Tuning a nanobody against an anti-anti-sigma factor

A lone histidine stands among the leucines, threonines and arginines of a mostly helical site on our target, an anti-anti-sigma factor from Nocardioidaceae. The binder is a nanobody of 114 residues. Every structure and outcome here is a computed prediction, not a laboratory measurement.

Target sequence: MRTPAHVLLHDEAVVTLTEADVAEGTAELRWQLRDLVLSGVRRIVVDVAAIDRLPSTTLAALLSAHRACRARGGGVRIRNPNRATLDLLRHTGLHRVFAVEPAPAATDR

Starting binder: QVQLVETGGGLVQPGGSLRLSCTASGFDFEDHIMTWYRQAPGKQRELVAVIMGFVDYTNYTDSVRGRFTISRDNTKNMVYLQMNSLKPEDTAVYYCNVLYDDSWGQGTQVTVSS

The predicted pose of the binder on its target:
Amino acid sequence: MRTPAHVLLHDEAVVTLTEADVAEGTAELRWQLRDLVLSGVRRIVVDVAAIDRLPSTTLAALLSAHRACRARGGGVRIRNPNRATLDLLRHTGLHRVFAVEPAPAATDR
Amino acid sequence: QVQLVETGGGLVQPGGSLRLSCTASGFDFEDHIMTWYRQAPGKQRELVAVIMGFVDYTNYTDSVRGRFTISRDNTKNMVYLQMNSLKPEDTAVYYCNVLYDDSWGQGTQVTVSS
Repeated sequence: MRTPAHVLLHDEAVVTLTEADVAEGTAELRWQLRDLVLSGVRRIVVDVAAIDRLPSTTLAALLSAHRACRARGGGVRIRNPNRATLDLLRHTGLHRVFAVEPAPAATDR
Repeated sequence: QVQLVETGGGLVQPGGSLRLSCTASGFDFEDHIMTWYRQAPGKQRELVAVIMGFVDYTNYTDSVRGRFTISRDNTKNMVYLQMNSLKPEDTAVYYCNVLYDDSWGQGTQVTVSS
């Protein structure tokens, strides 16, 4: 049957963005993120490894989803940002809002 | 094509106020993050303020926080910068822009001098 760990894993979703996803504007992404939150997801991991330059409209959509998740005790995390994405987050002040993963490995052995 | 026209600059005494305006065209204004930048003589262009379109979010560089207010009117495609308690170090050419866009207007000069 299920265990407590399985219940916790079911409230997280991973959304992987492609250049095509961000090039077409944000309407479908905003609907997808909204549907995830309405379905009970509290934590959304957005993987941006494939994105060279994250558009500002995409960033606004991620913040909207983050606030919806925060209302349920969760949030949006940004996975695999390149340097340009990290600079964008710092430039807008959103580095204080979104958690980023992986963190720089300061103690990597 | 993105077009940006800044107005409202001028000469003002320290402690005074100015309201800058920016008219934007050539893109879907409501969806974009709008910014104000400034460039003082001999310095690099620096971010002053940012405002999102469909999400209620603003942010400011520390040197202007509490003195400047960015706002927008999506029905008129306009961005504003209300500048209060102006200081000589605020002297610069001010530009509005779409975040991460290479298109720049002429800017508007703000000079704060006694």

Numbering runs sequentially along each chain, with no antibody scheme. Residues belong to the binder unless marked as the target's. Each variant is made from, and compared with, the best design so far, the incumbent.

With Gly53 to Pro in CDR2, the binder is predicted to bind far better. Glycine has no stable partner, whereas proline rests against target Ser56. Among other shifts, Ile33 gains a backbone hydrogen bond to that serine and Asp31 meets target Thr57. Proline restricts the backbone, so it may hold the loop in a suitable shape. This variant becomes the incumbent.

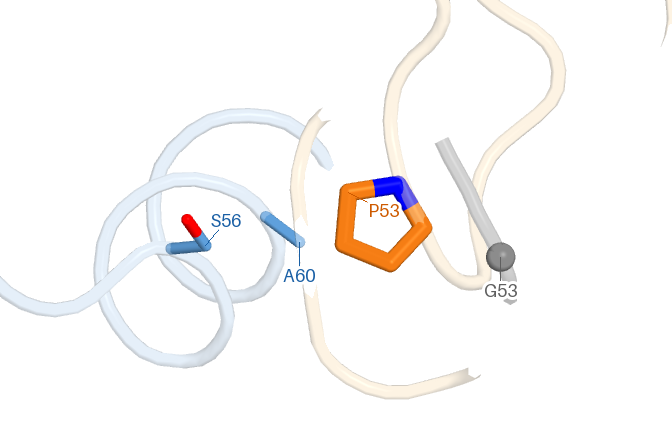
Gly53 to Pro, with the old residue gray, the new one orange, and target Ser56 and Ala60 blue. The close-ups each come from a single predicted structure, whose polar contacts are dashed; only those that persist from model to model count as bonds in the text.

Of the incumbent and a CDR2 variant with Asp56 to Thr and Asn59 to Asp, the better predicted binder is the incumbent, by far. Asp56 makes a backbone hydrogen bond to target Arg67, and Asn59 grazes target Thr92 and Gly93. The variant cannot be placed reliably on the target, so contacts cannot tell us which mutation is responsible.

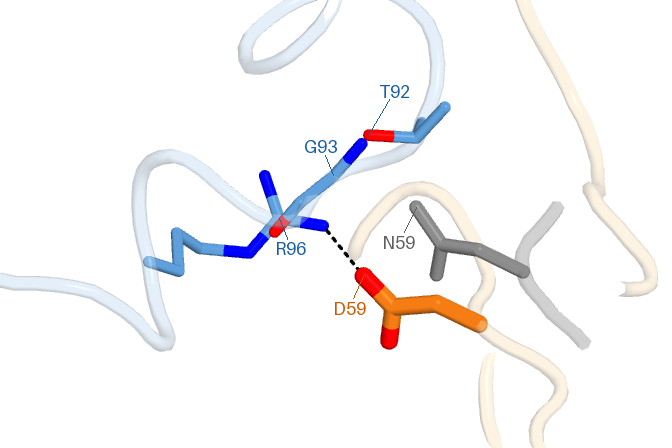
Asn59 to Asp, with target Thr92, Gly93 and Arg96.

What Val50 to Pro and Asp56 to Asn do together is sharply reduce predicted binding. Both CDR2 positions keep their partners, target Thr92 and Arg67 respectively, but Ile33 loses its hydrogen bond to target Ser56. Proline might strain the backbone here, though the contacts offer no clear explanation.

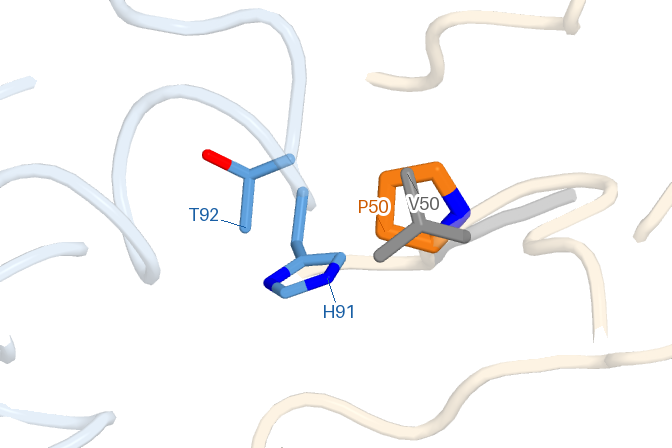
Val50 to Pro, with target His91 and Thr92.

Ile33 to Val in CDR1, paired with Tyr57 to Arg in CDR2, is expected to weaken binding greatly. Ile33 lies against target Ser56. Tyr57 covers target Leu63, Thr92 and Leu94, and hydrogen bonds to that threonine's backbone. The variant has no dependable bound arrangement. A charge probably suits this greasy patch poorly, but the mutations are not separated.

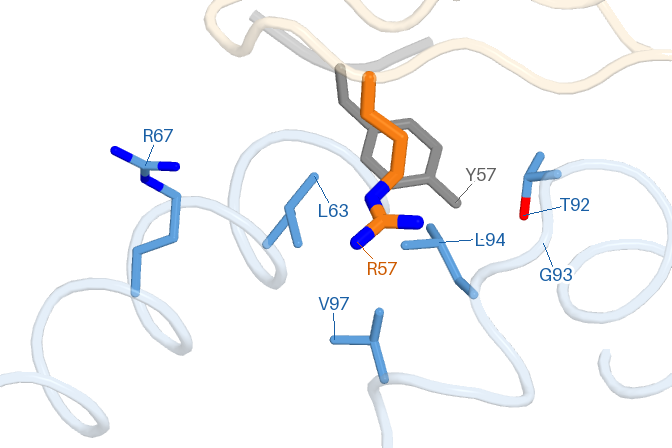
Tyr57 to Arg, with target residues including Leu63, Thr92 and Leu94.

For Val55 to Ala in CDR2, the computed verdict is much worse binding. Valine touches target Ala60 and Leu63, while alanine keeps hold of neither. A new salt bridge between Asp56 and target Arg67 apparently cannot make up for the lost nonpolar contact.

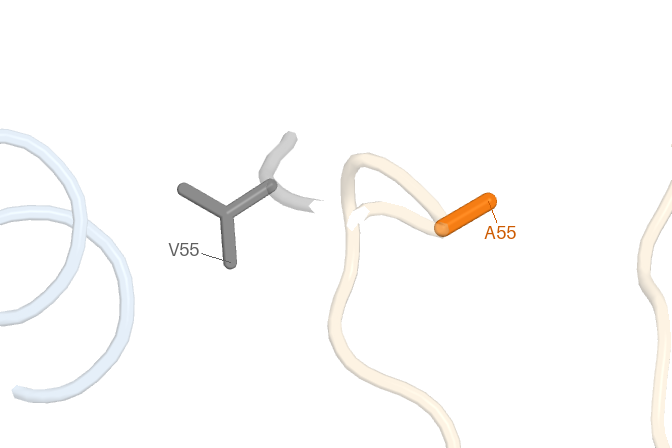
Val55 to Ala, with the old binder laid onto the new pose and no target residue near enough to draw.

The predicted consequence of Met52 to Leu with Phe54 to Gly, both in CDR2, is stronger binding. Methionine reaches target Leu59, Ala60 and Leu94, while leucine settles on target Thr92. Position 54 gives up target Thr57 and only brushes target Arg30. The contacts do not readily explain the gain, though glycine may ease the turn beside Pro53. Both mutations are carried forward.

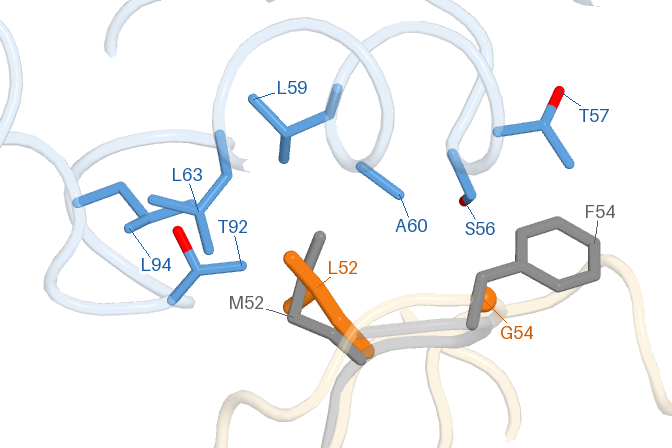
Met52 to Leu and Phe54 to Gly, with target residues including Thr57, Leu59, Ala60, Thr92 and Leu94.

With Tyr57 to Met and, in CDR3, Tyr100 to Trp, the binder is modelled as binding far worse. Methionine trades all of Tyr57's contacts for target Val97. Tryptophan still lies on target Arg53 and Leu88, but lacks Tyr100's hydrogen bonds to the backbone of target Asp87 and Leu88. Either loss could matter.

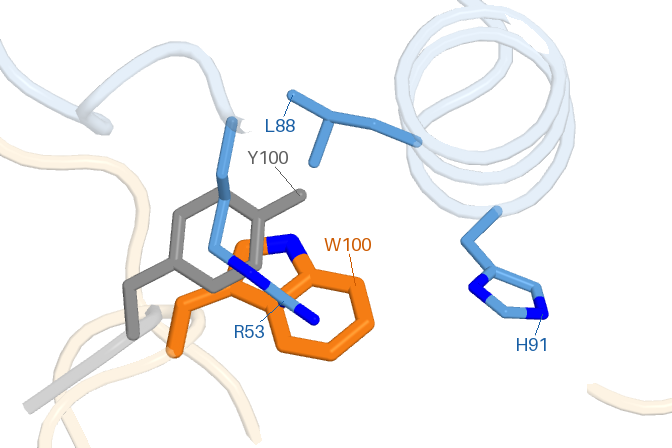
Tyr100 to Trp, with target Arg53, Leu88 and His91 and the old binder laid onto the new pose.

Between the incumbent and a variant with Val55 to Thr and Tyr57 to Phe, the prediction strongly prefers the incumbent. Threonine keeps target Leu63 but loses target Ala60. Phenylalanine stays on the target's leucines but has no hydroxyl to bond with target Thr92. The pair may thus add polarity where it is unwelcome and remove it where it is useful.

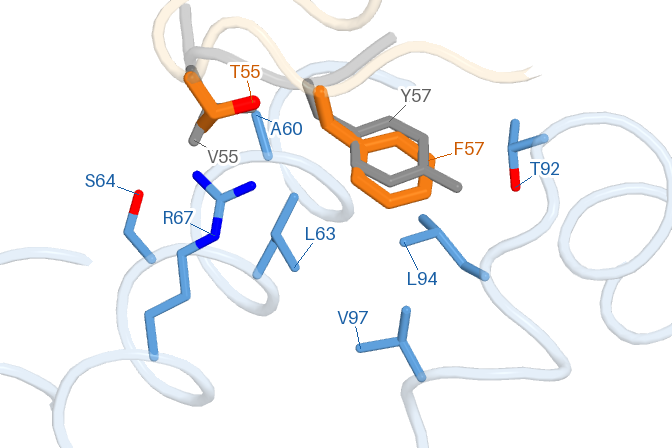
Val55 to Thr and Tyr57 to Phe, with target residues including Ala60, Leu63, Thr92 and Leu94.

What Ile33 to Thr and Asp56 to Arg do is reduce predicted binding. Threonine replaces isoleucine's packing against target Ser56 with hydrogen bonds, which need not pay off because polar groups must first shed water. Arg56 preserves the backbone hydrogen bond to target Arg67, but a positive charge near that arginine may be unfavorable.

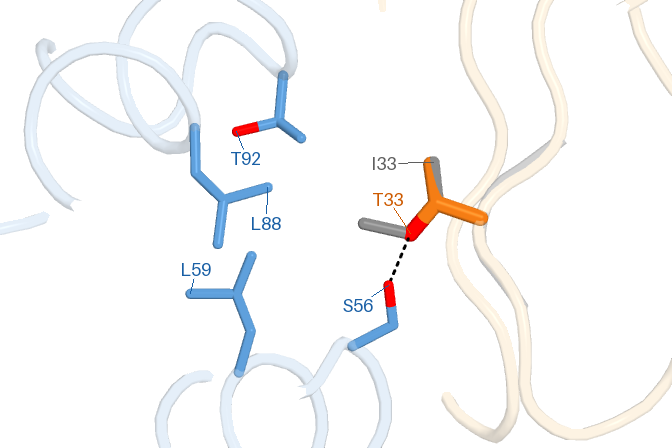
Ile33 to Thr, with target Ser56, Leu59, Leu88 and Thr92.

Pro53 to Phe is expected to weaken binding. The large ring loses proline's contact with target Ser56 and merely skims target Ala60, although Asp31 gains a backbone hydrogen bond to the serine. This suggests that proline's value lies in its compact, constrained shape, which bulk cannot replace.

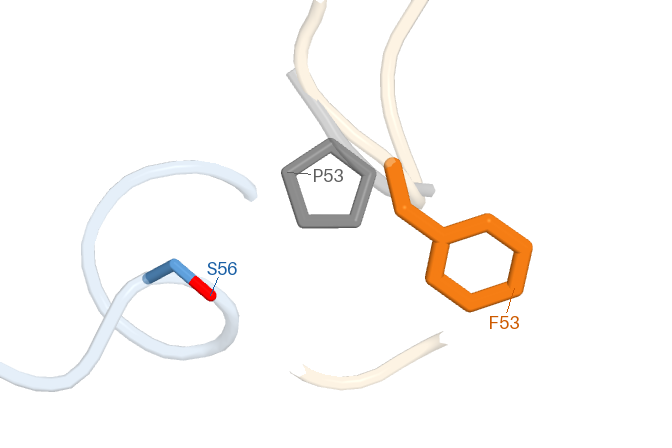
Pro53 to Phe, with target Ser56.

For Pro53 to Gly with Gly54 to Glu, the computed verdict is far worse binding. Glu54 forms a salt bridge with target Arg30, but position 53 comes away from target Ser56, Leu52 from target Thr92, and Val55 from target Ala60. The loop's overall fit seems to outweigh an attractive charge pair.

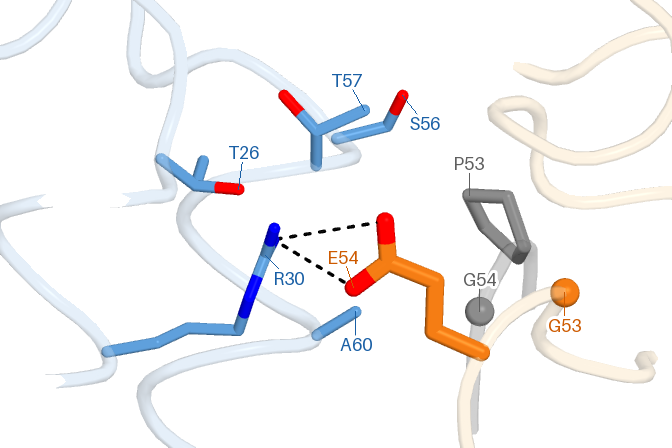
Pro53 to Gly and Gly54 to Glu, with target residues including Arg30, Ser56 and Ala60.

The predicted consequence of Tyr100 to Val is roughly unchanged binding. Tyrosine lies against target Arg53, Asp87 and Leu88 and hydrogen bonds to the backbone of the latter two, while valine makes no lasting contact. Those interactions look substantial, yet apparently add little net benefit. The incumbent stays.

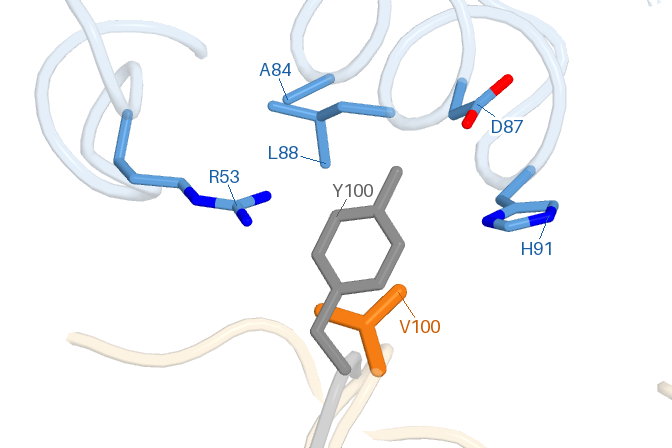
Tyr100 to Val, with target residues including Arg53, Asp87 and Leu88.

With Leu99 to Tyr and Tyr100 to Phe in CDR3, the binder is predicted to bind better. Leucine touches only target His91, whereas tyrosine spans target Leu88 and His91. Phe100 retains just target Arg53, and Thr35 now touches and hydrogen bonds to the histidine. Fuller enclosure of that ring may explain the gain, though neither mutation is tested alone. Both enter the incumbent.

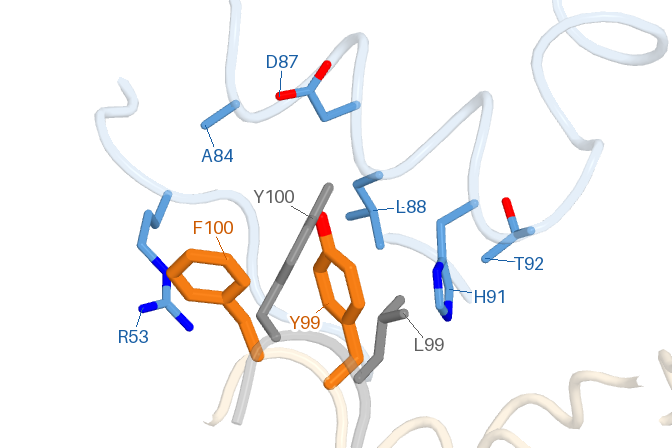
Leu99 to Tyr and Tyr100 to Phe, with target residues including Arg53, Leu88 and His91.

Of the new incumbent and a variant with Tyr57 to Met alone, the incumbent is by far the better predicted binder. Tyrosine's packing and hydrogen bond give way to glancing contacts with target Arg67, Gly93, Leu94 and Val97. Asn59 gains contacts, but Thr35 loses target His91. A flexible nonpolar chain seems a poor substitute for a ring bearing a hydroxyl.

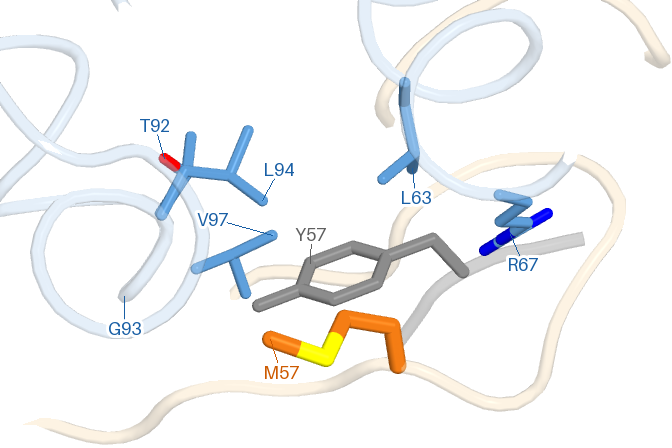
Tyr57 to Met, with target Leu63, Arg67, Thr92, Gly93, Leu94 and Val97.

What Leu52 to Lys does is greatly reduce predicted binding. Leucine sits on target Thr92, while the variant's placement is too uncertain to read contacts from. Both methionine and leucine find partners here, so the likely problem is burying a charge in largely nonpolar surroundings.

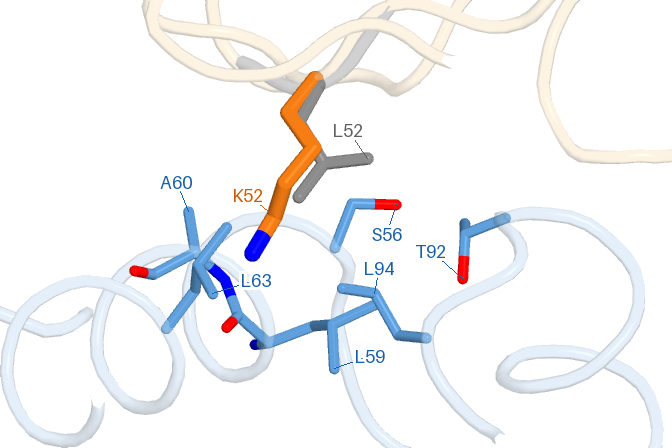
Leu52 to Lys, with the variant laid onto the earlier design's pose and target residues including Leu59, Thr92 and Leu94.

Val55 to Gly is expected to weaken binding. Contact with target Ala60 and Leu63 disappears, Leu52 leaves target Thr92, and Gly54 loses a backbone hydrogen bond to target Arg30. As with alanine, the residue appears too small to reach the helix.

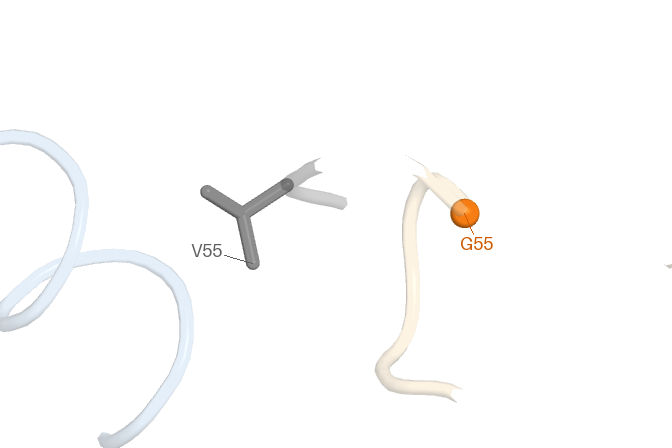
Val55 to Gly, with the old binder laid onto the new pose and no target residue near enough to draw.

The best design overall carries Met52 to Leu, Gly53 to Pro, Phe54 to Gly, Leu99 to Tyr and Tyr100 to Phe. It is predicted to bind far better than the start, and its interface is modelled with confidence.

Final binder: QVQLVETGGGLVQPGGSLRLSCTASGFDFEDHIMTWYRQAPGKQRELVAVILPGVDYTNYTDSVRGRFTISRDNTKNMVYLQMNSLKPEDTAVYYCNVYFDDSWGQGTQVTVSS

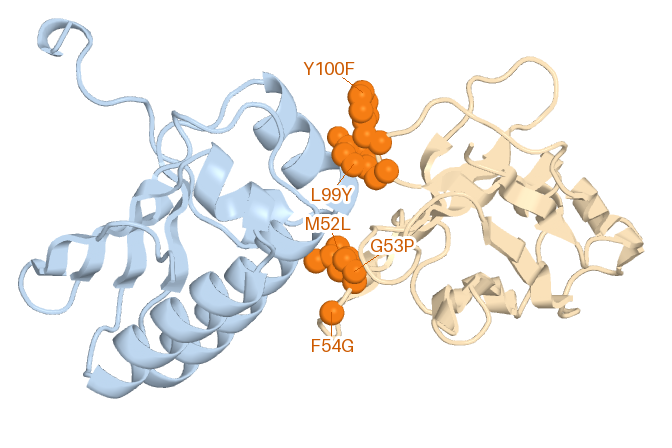
The final complex, with the target pale blue, the binder pale orange, and side chains that differ from the start as orange spheres.

Against this target, the predictions favor an interface carried mainly by CDR2. They prefer proline at 53 against target Ser56, a nonpolar side chain such as leucine at 52 together with glycine at 54, and valine at 55 on target Ala60 and Leu63. At 57 they favor tyrosine, whose ring covers target Leu63 and Leu94 while it hydrogen bonds to target Thr92. In CDR3 they favor Tyr99 beside target His91, paired with Phe100, although position 100 looks more tolerant.

The same predictions argue against charge at 52, glycine or a bulky ring at 53, a smaller residue at 55, and replacing Tyr57. They also warn against accepting a new salt bridge or hydrogen bond at the cost of close nonpolar packing.